The target is a sequence from a TrfB transcriptional repressor domain-containing protein of Pseudomonas aeruginosa: MTEEQFSALAELMRLRGGPGQDAARLVLVNGLKPTEAARQTGITPQAVNKTLSSCRRGIELAKRVFT

The starting binder is an antibody Fv: VH: QVQLVQSGAEVKKPGASVKVSCKASGYSFTSYAMHWVRQAPGQGLEWMGTIFPLIDRANYAQKFQGRVSMTRDTSTSTVYMELSSLRYEDTAVYYCAREHVVESKSSSDYSYWFLDYWGQGTLVTVSS VL: QSVLTQPASVSGSPGQSITISCTGTSSDVEDYGYVSWYQQHPGKAPKLMIYEVSKRASGVSSRFSGSKSGNTASLTISGLQAEDEADYYCFSYAGNTSIVFGGGTKLTVL

Structure prediction before any mutation:
């Protein structure tokens, strides 16, 4: 996804910043593997995957809004 | 051509701060992490920390926590290392070094990295 | 907490082979499969020689080789030459955010 799309998703989900949000951006916008995103942000791969699951659920719910 | 050009030598008094710059060229600046490594006279290489320019985040060696700050300026493709509360034992050559990451073929395998390009070094001397 | 151990010095005669070891400890890097090696001549910046345990960096002579057995990585220089006289450092990953150099090995060519 684009940086603009990620910023909209983050606003919709009311994400407050921090390493989890940075890691999700690195994966979804920049295409990094979750383990590399974990390394760069200083959180566990499990925490990265948890944030990614929340983001993907947010995207899925947003799609339902527009159908 | 990848090139890392560091600022010139510095002489500082104990208790002062020093800020060393490393200007990168020849590659996509935000795509690679940058490391700072120092070497006291006659001693080995000592890792100080890593800056990730894309997210403007740094990880510091525990020894330097509270005394070191690593920043970057994407408009000039430059990273900075600032070391405060200088002591005599901080006399060293300070290097910037670019990280190269090799991602595995499998999404389950870990990436690995190494330091492929080094700056010329910056001598910082701490004396009274 | 640098925990990669190298011998302080090694020596050899021209034409001989020498090996420099890099050994981790129990609180060290979990997987030494990602060791790299750096050569440093006096007054110069370090130069990458070997990455991923055994892969040579571009332009590095085939006289340089790397290997690993258990917790020990090894750099081997065959056909030793005077220009190989330098300091050598191993480098590895120590946990998620820590990076470790070995203490360095001075190679003397007699």
């Amino acid at each position: 996804m684009t940086e603009e799309q990620f910023s909209a998703l983050a606003e919709l989900m009311r994400l407050r910043g921090g390493p989890g949000q940075d890691a999700a951006r690195l994966v979804l916008v920049n295409g990094l593997k979750p383990t590399e995103a974990a390394r760069q942000t200083g959180i566990t791969p499990q925490a990265v995957n948890k944030t990614l699951s929340s983001c993907r659920r947010g995207i899925e719910l947003a799609k339902r809004v527009f159908t | 051509q990848v090139q890392l050009v560091q600022s010139g030598a510095e002489v500082k008094k104990p208790g002062a701060s020093v800020k060393v710059s490393c200007k990168a060229s020849g590659y996509s600046f935000t795509s690679y992490a940058m490391h700072w490594v120092r070497q006291a006279p006659g001693q080995g290489l000592e890792w100080m920390g890593t800056i990730f320019p894309l997210i403007d985040r740094a990880n510091y060696a525990q020894k330097f926590q509270g005394r070191v700050s690593m920043t970057r300026d994407t408009s000039t493709s430059t990273v900075y290392m600032e070391l405060s509360s200088l002591r005599y034992e901080d006399t060293a050559v300070y290097y910037c070094a670019r990280e190269h990451v090799v991602e595995s073929k499998s999404s389950s395998d870990y990436s690995y990295w190494f330091l492929d390009y080094w700056g010329q070094g910056t001598l910082v001397t701490v004396s009274s | 907490q640098s925990v990669l151990t190298q011998p302080a010095s090694v020596s050899g005669s021209p034409g001989q082979s020498i090996t420099i070891s890099c050994t981790g400890t129990s609180s060290d890097v979990e997987d030494y499969g990602y060791v790299s090696w750096y050569q440093q001549h006096p007054g110069k910046a370090p130069k990458l020689m070997i990455y991923e345990v055994s892969k040579r960096a571009s332009g590095v002579s085939s006289r340089f080789s790397g290997s690993k057995s258990g917790n020990t990585a090894s750099l081997t220089i065959s056909g030793l030459q005077a220009e190989d006289e330098a300091d050598y450092y191993c480098f590895s990953y120590a946990g998620n955010t820590s990076i470790v150099f070995g203490g360095g090995t001075k190679l003397t060519v007699l």

The site centres on the target's helical residues D22, L26, E36, R39, Q40 and T41, with loop residues including K33 and G42. Binder residues are marked heavy or light and numbered sequentially along each chain. All structures and outcomes are computed, not measured, and reflect how a model rates each variant's predicted interface. Each step mutates the parent, the best design so far.

## Step 1

Problem: Heavy E103 rests against target K33, heavy S111 grazes target E36, and light N96 has no stable contact. What follows from E to D at heavy position 103, S to V at heavy 111 and N to Q at light 96?

Solution: The variant is expected to be a weaker binder. It has no reliable placement, so contacts cannot explain why.

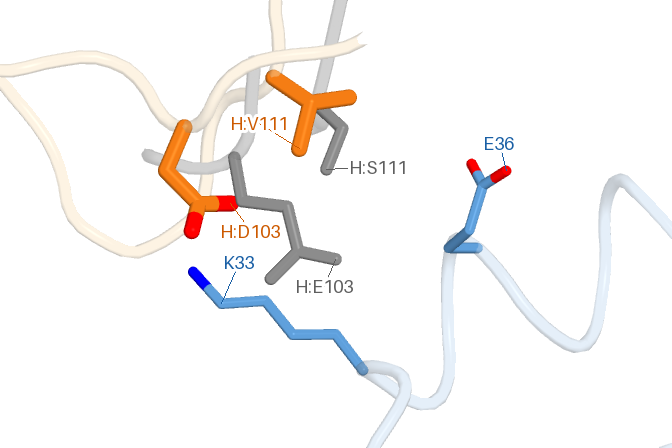
Heavy E to D at 103 and S to V at 111 are overlaid on the parent's pose near target K33 and E36, with old side chains gray, new ones orange and target residues blue. Dashes in these pictures mark polar contacts in a single prediction; a bond that most other predictions lack is treated as absent in the text.

## Step 2

Problem: Heavy N59 brushes target R39, and heavy W113 lies against it. What about N to W at heavy position 59 with W to S at heavy 113?

Solution: Weaker binding is predicted, so the parent stays. The pose is uncertain, and either mutation could be responsible.

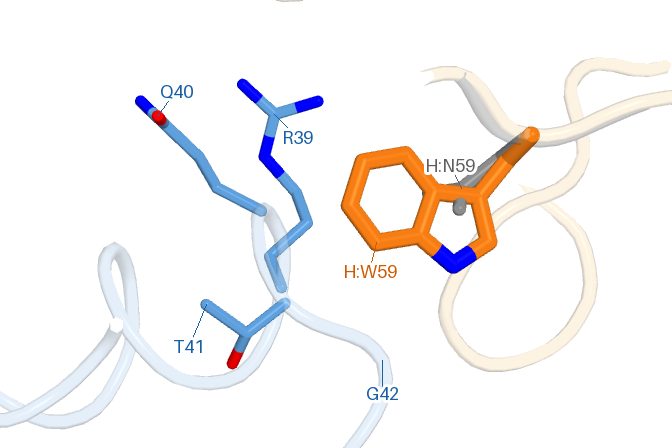
Heavy N to W at 59 is overlaid on the parent's pose near target R39 through G42.

## Step 3

Problem: Heavy E103 and W113 meet target K33 and R39, respectively. How do E to Y at heavy position 103 and W to E at heavy 113 fare?

Solution: This too is expected to be a weaker binder. Glutamate might seem a natural partner for arginine, but no dependable pose supports that pairing.

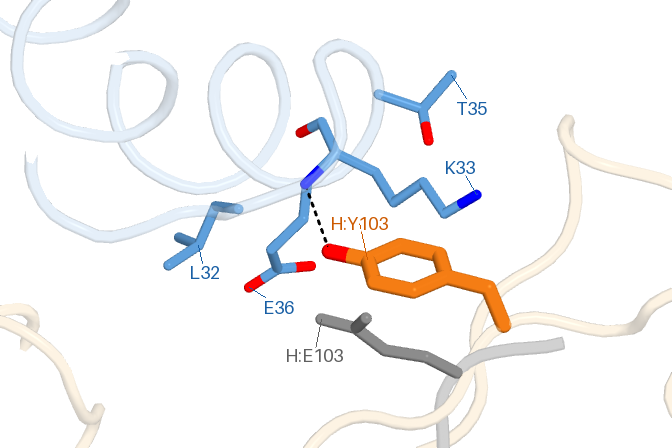
Heavy E to Y at 103 appears with target L32, K33, T35 and E36.

## Step 4

Problem: Heavy S107, in CDR-H3, has no consistent target contact. Does S to N at position 107 matter?

Solution: The variant is expected to be a stronger binder and becomes the parent. The asparagine grazes target K33 and T35, while heavy R57 gains packing with target P19 and a salt bridge to target D22. The benefit may therefore be indirect, through a shift in how the antibody sits.

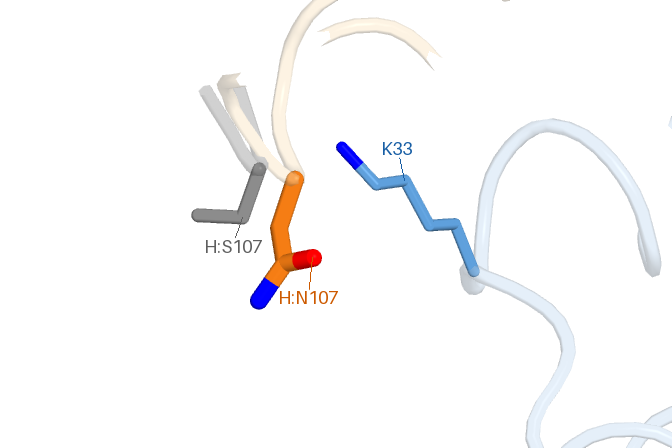
Heavy S to N at 107 appears beside target K33.

## Step 5

Problem: Heavy L54 skims target L26 and N30, heavy R57 engages target P19 and D22, and heavy Y110 rests on target T35. What comes of L to Y at heavy position 54, R to L at 57 and Y to W at 110?

Solution: A far weaker binder is expected, with no trustworthy pose. Leucine cannot keep the salt bridge, though added bulk at the other positions could also contribute.

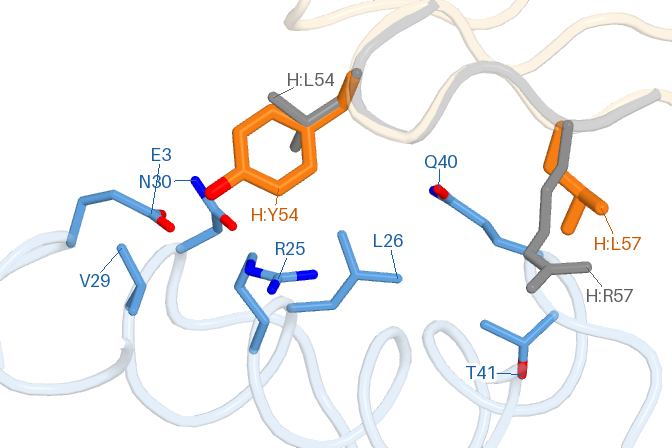
Heavy L to Y at 54 and R to L at 57 are overlaid on the parent's pose near target L26, N30, Q40 and T41.

## Step 6

Problem: Heavy F52 lies against target R39 and Q40, heavy S108 brushes target T35, and light N96 brushes target R39. What happens with F to I at heavy position 52, S to R at heavy 108 and N to G at light 96?

Solution: Predicted binding falls sharply, and the placement is unclear. Losing the aromatic ring is one possible cause.

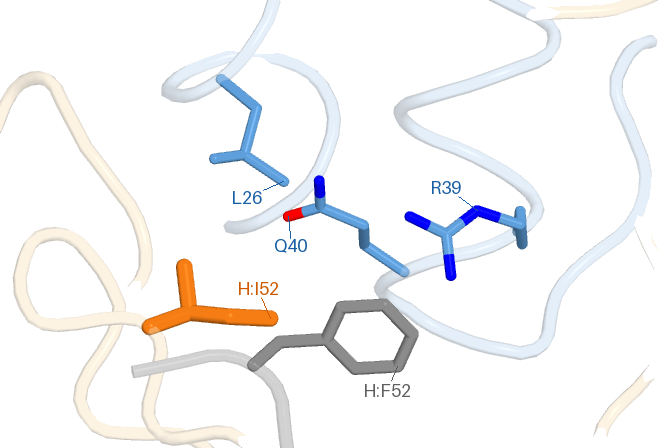
Heavy F to I at 52 is shown with target L26, R39 and Q40.

## Step 7

Problem: Heavy Y110 leans on target T35, and light N96 just reaches target R39. What do Y to T at heavy position 110 and N to L at light 96 do?

Solution: Expected binding is about the same, and the parent stays. Light L96 settles against target R39 and heavy I55 against target T41, but heavy positions 110 and 113 lose their packing. Gains and losses plausibly cancel.

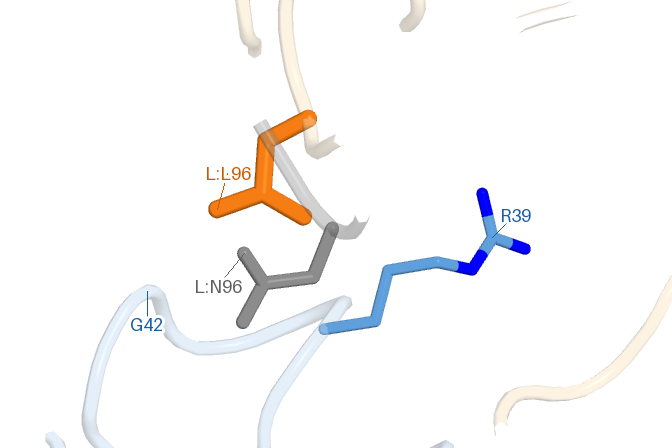
Light N to L at 96 appears with target R39 and G42.

## Step 8

Problem: Heavy F52 contacts target R39 and Q40. What does F to V at position 52 do alone?

Solution: It is expected to give a far weaker binder, with no reliable pose. Valine is hydrophobic too, but probably cannot replace the ring's broad face against these long side chains.

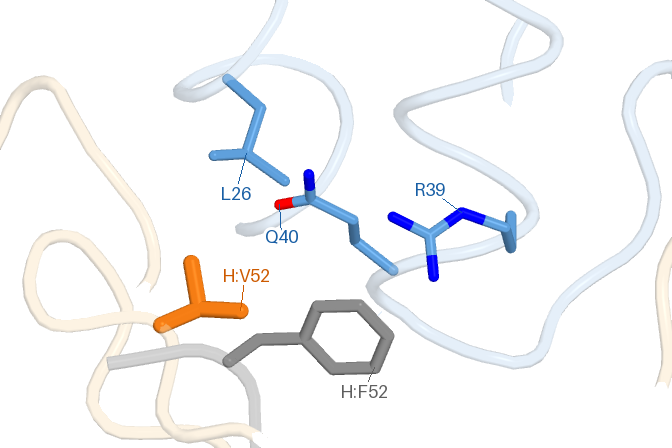
Heavy F to V at 52 is drawn with target L26, R39 and Q40.

## Step 9

Problem: Heavy I55 sits against target L26 and Q40, and heavy S106 grazes target K33. How about I to T at heavy position 55 with S to I at heavy 106?

Solution: Much weaker binding is predicted. With no settled pose, contacts cannot assign the loss to either mutation.

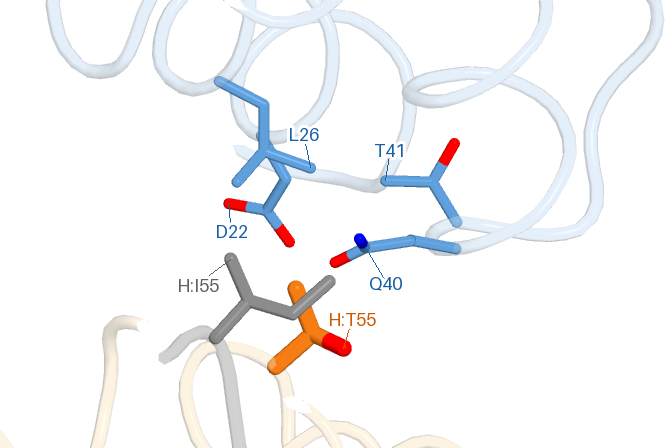
Heavy I to T at 55 appears among target D22, L26, Q40 and T41.

## Step 10

Problem: Heavy E103 still rests on target K33, and heavy W113 on target R39. What follows from E to Q at heavy position 103 and W to V at heavy 113?

Solution: A stronger binder is expected, and both mutations are kept. Heavy Q103 lightly touches target K33 and E36, although heavy S104 loses a backbone hydrogen bond to that lysine. Heavy V113 only brushes target R39, which light Y93 now lies against. Removing a negative charge near target E36 may help, as may the tyrosine contact, but neither mutation is tested alone.

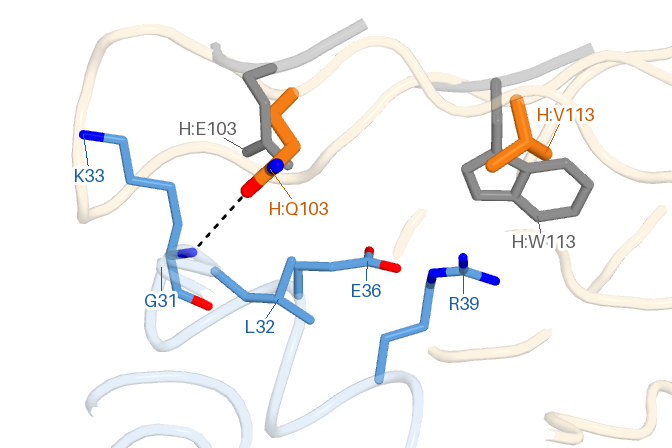
Heavy E to Q at 103 and W to V at 113 are shown with target K33, E36 and R39.

## Step 11

Problem: Heavy R57 touches target P19 and T41 and pairs with target D22, while light I99 has no stable contact. What about R to Y at heavy position 57 with I to V at light 99?

Solution: The pair is expected to make a far weaker binder. No clear pose emerges, so the cause remains open.

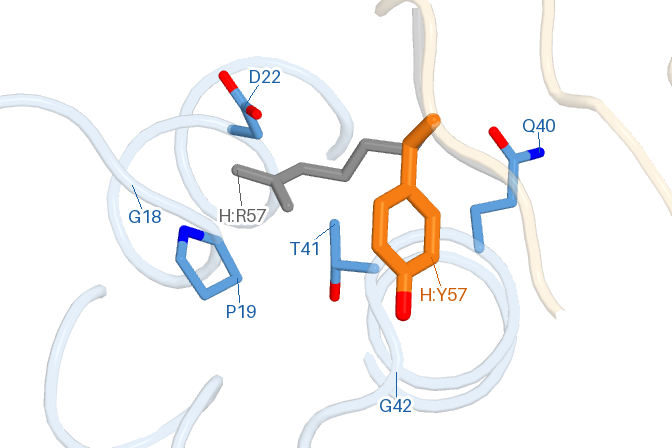
Heavy R to Y at 57 is overlaid on the parent's pose near target P19, D22 and T41.

## Step 12

Problem: Heavy L54 skims target L26 and N30, and heavy S108 has no lasting contact. How do L to I at heavy position 54 and S to G at heavy 108 fare?

Solution: Predicted binding weakens, even though heavy I54 fits against target L26. Glycine may loosen CDR-H3, but the contacts do not explain the loss.

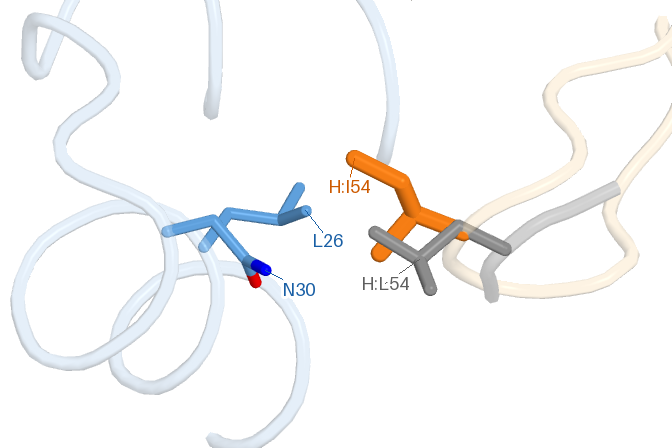
Heavy L to I at 54 appears beside target L26 and N30.

## Step 13

Problem: Heavy A33 has no stable contact, heavy I55 meets target L26 and Q40, and heavy R57 meets target P19, D22 and T41. What comes of A to G at heavy position 33, I to T at 55 and R to Y at 57?

Solution: This is expected to be a stronger binder and becomes the parent. Heavy T55 hydrogen-bonds to the backbone of target Q40, heavy Y57 covers target Q40, T41 and G42, and heavy G33 gains no contact. Heavy V101 gains packing with target E36, while heavy N59 loses a hydrogen bond to target R39's backbone. The threonine and tyrosine each appear in an earlier losing combination, so their value seems to depend on the accompanying mutations.

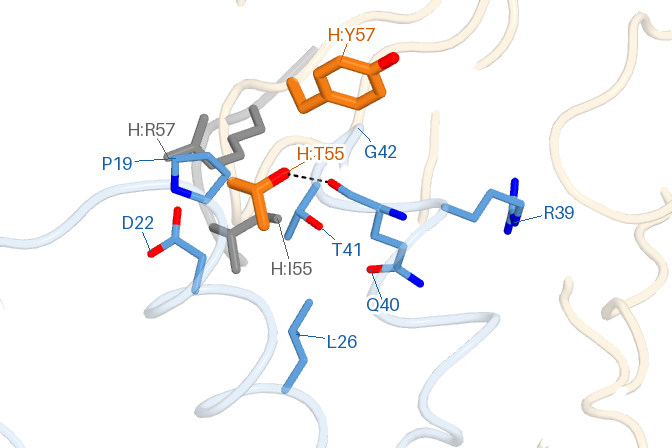
Heavy I to T at 55 and R to Y at 57 are drawn with target D22, L26 and R39 through G42.

## Step 14

Problem: Heavy L54 grazes target L26, and heavy V101 rests on target E36. What do L to I at heavy position 54 and V to L at heavy 101 do?

Solution: Stronger binding is predicted, and both carry forward. Heavy I54 fits against target L26, heavy L101 keeps the contact with target E36, and light Y93 gains a hydrogen bond to target R39. Heavy D109 and S111 lose hydrogen bonds to target T35 and E36. Improved packing may outweigh those losses, though step 12 shows that the isoleucine guarantees no gain.

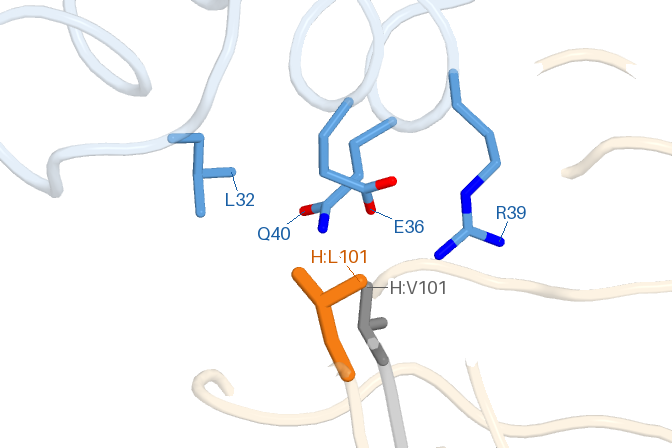
Heavy V to L at 101 appears with target L32, E36, R39 and Q40.

## Step 15

Problem: Neither heavy K105 nor light A57 consistently touches the target. What happens with K to D at heavy position 105 and A to P at light 57?

Solution: A far weaker binder is expected, without a reliable placement. Contacts offer no explanation; the charge reversal or proline's rigidity might disturb a loop.

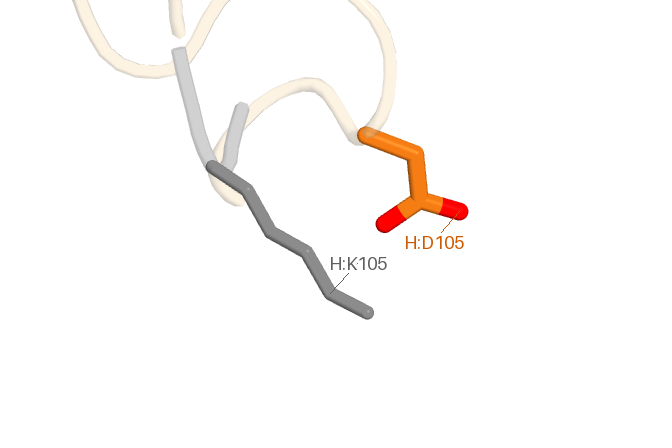
Heavy K to D at 105 is overlaid on the parent's pose, with no target residue close enough to draw.

## Step 16

Problem: Heavy T55 hydrogen-bonds to target Q40's backbone. What does T to I at position 55, restoring the original residue, do?

Solution: Predicted binding drops steeply. The isoleucine meets target D22 and T41, and heavy D109 gains packing with target T35, but these apparently cannot replace the hydroxyl's hydrogen bond in this parent.

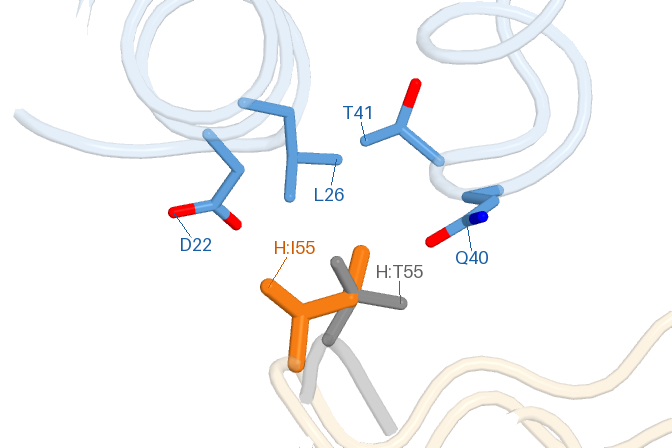
Heavy T to I at 55 is shown with target D22, L26, Q40 and T41.

## Step 17

Problem: Heavy F52 lies against target R39 and Q40, heavy S106 makes a backbone hydrogen bond to target K33, and light G95 has no stable contact. What about F to P at heavy position 52, S to G at heavy 106 and G to A at light 95?

Solution: The variant is expected to be a far weaker binder. Heavy P52 retains packing only with target Q40, and heavy Y57 trades target G42 for P19 and D22. Heavy G106 keeps the backbone bond and light A95 gains no contact, making the lost ring the likeliest cause.

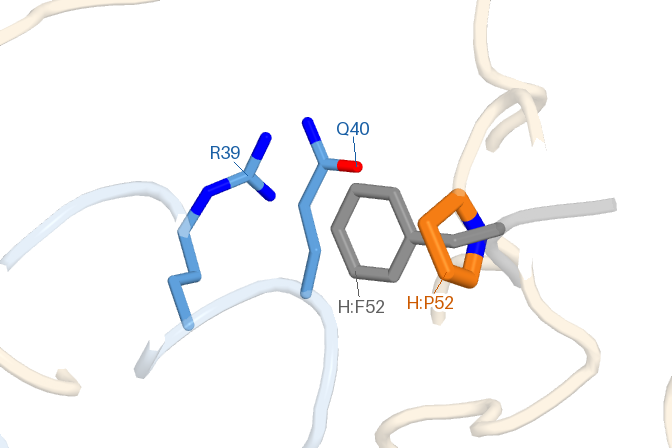
Heavy F to P at 52 appears beside target R39 and Q40.

## What the target wants

The best design combines steps 4, 10, 13 and 14: VH: QVQLVQSGAEVKKPGASVKVSCKASGYSFTSYGMHWVRQAPGQGLEWMGTIFPITDYANYAQKFQGRVSMTRDTSTSTVYMELSSLRYEDTAVYYCAREHLVQSKSNSDYSYVFLDYWGQGTLVTVSS VL: QSVLTQPASVSGSPGQSITISCTGTSSDVEDYGYVSWYQQHPGKAPKLMIYEVSKRASGVSSRFSGSKSGNTASLTISGLQAEDEADYYCFSYAGNTSIVFGGGTKLTVL

It is expected to be a far stronger binder than the start, with moderate confidence in its modelled interface.

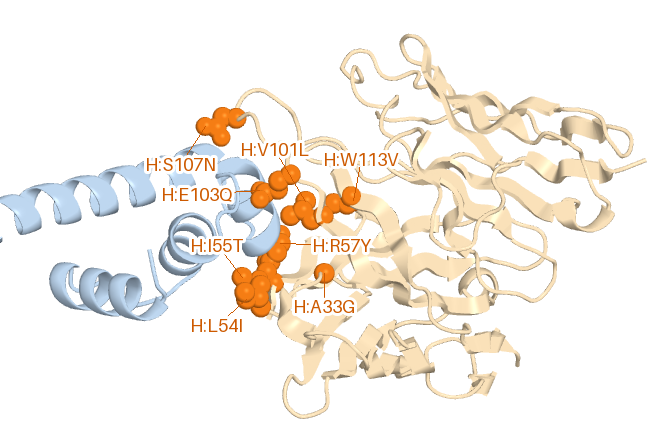
The final complex shows the target in pale blue, the binder in pale orange and the mutated side chains as orange spheres.

The predictions favor a CDR-H2 fitted to target R39 through G42. The clearest evidence, from single mutations, supports an aromatic ring at heavy 52 and, in the final setting, a hydrogen-bonding threonine at heavy 55. Aromatic heavy Y57 extends this patch and hydrophobic heavy I54 meets target L26, though both are supported only in combinations.

In CDR-H3, the predictions favor asparagine at heavy 107 and, again in combinations, aliphatic L101 against target E36, a compact V113 and neutral, polar Q103. That glutamine ends up hydrogen-bonded to the backbone of target G31 and K33. Target R39 is held by a salt bridge from heavy E99 and by the ring and hydrogen bond of light Y93.

The predictions argue against shrinking heavy F52, removing heavy T55's hydroxyl, or assuming that residues without target contacts can be changed freely.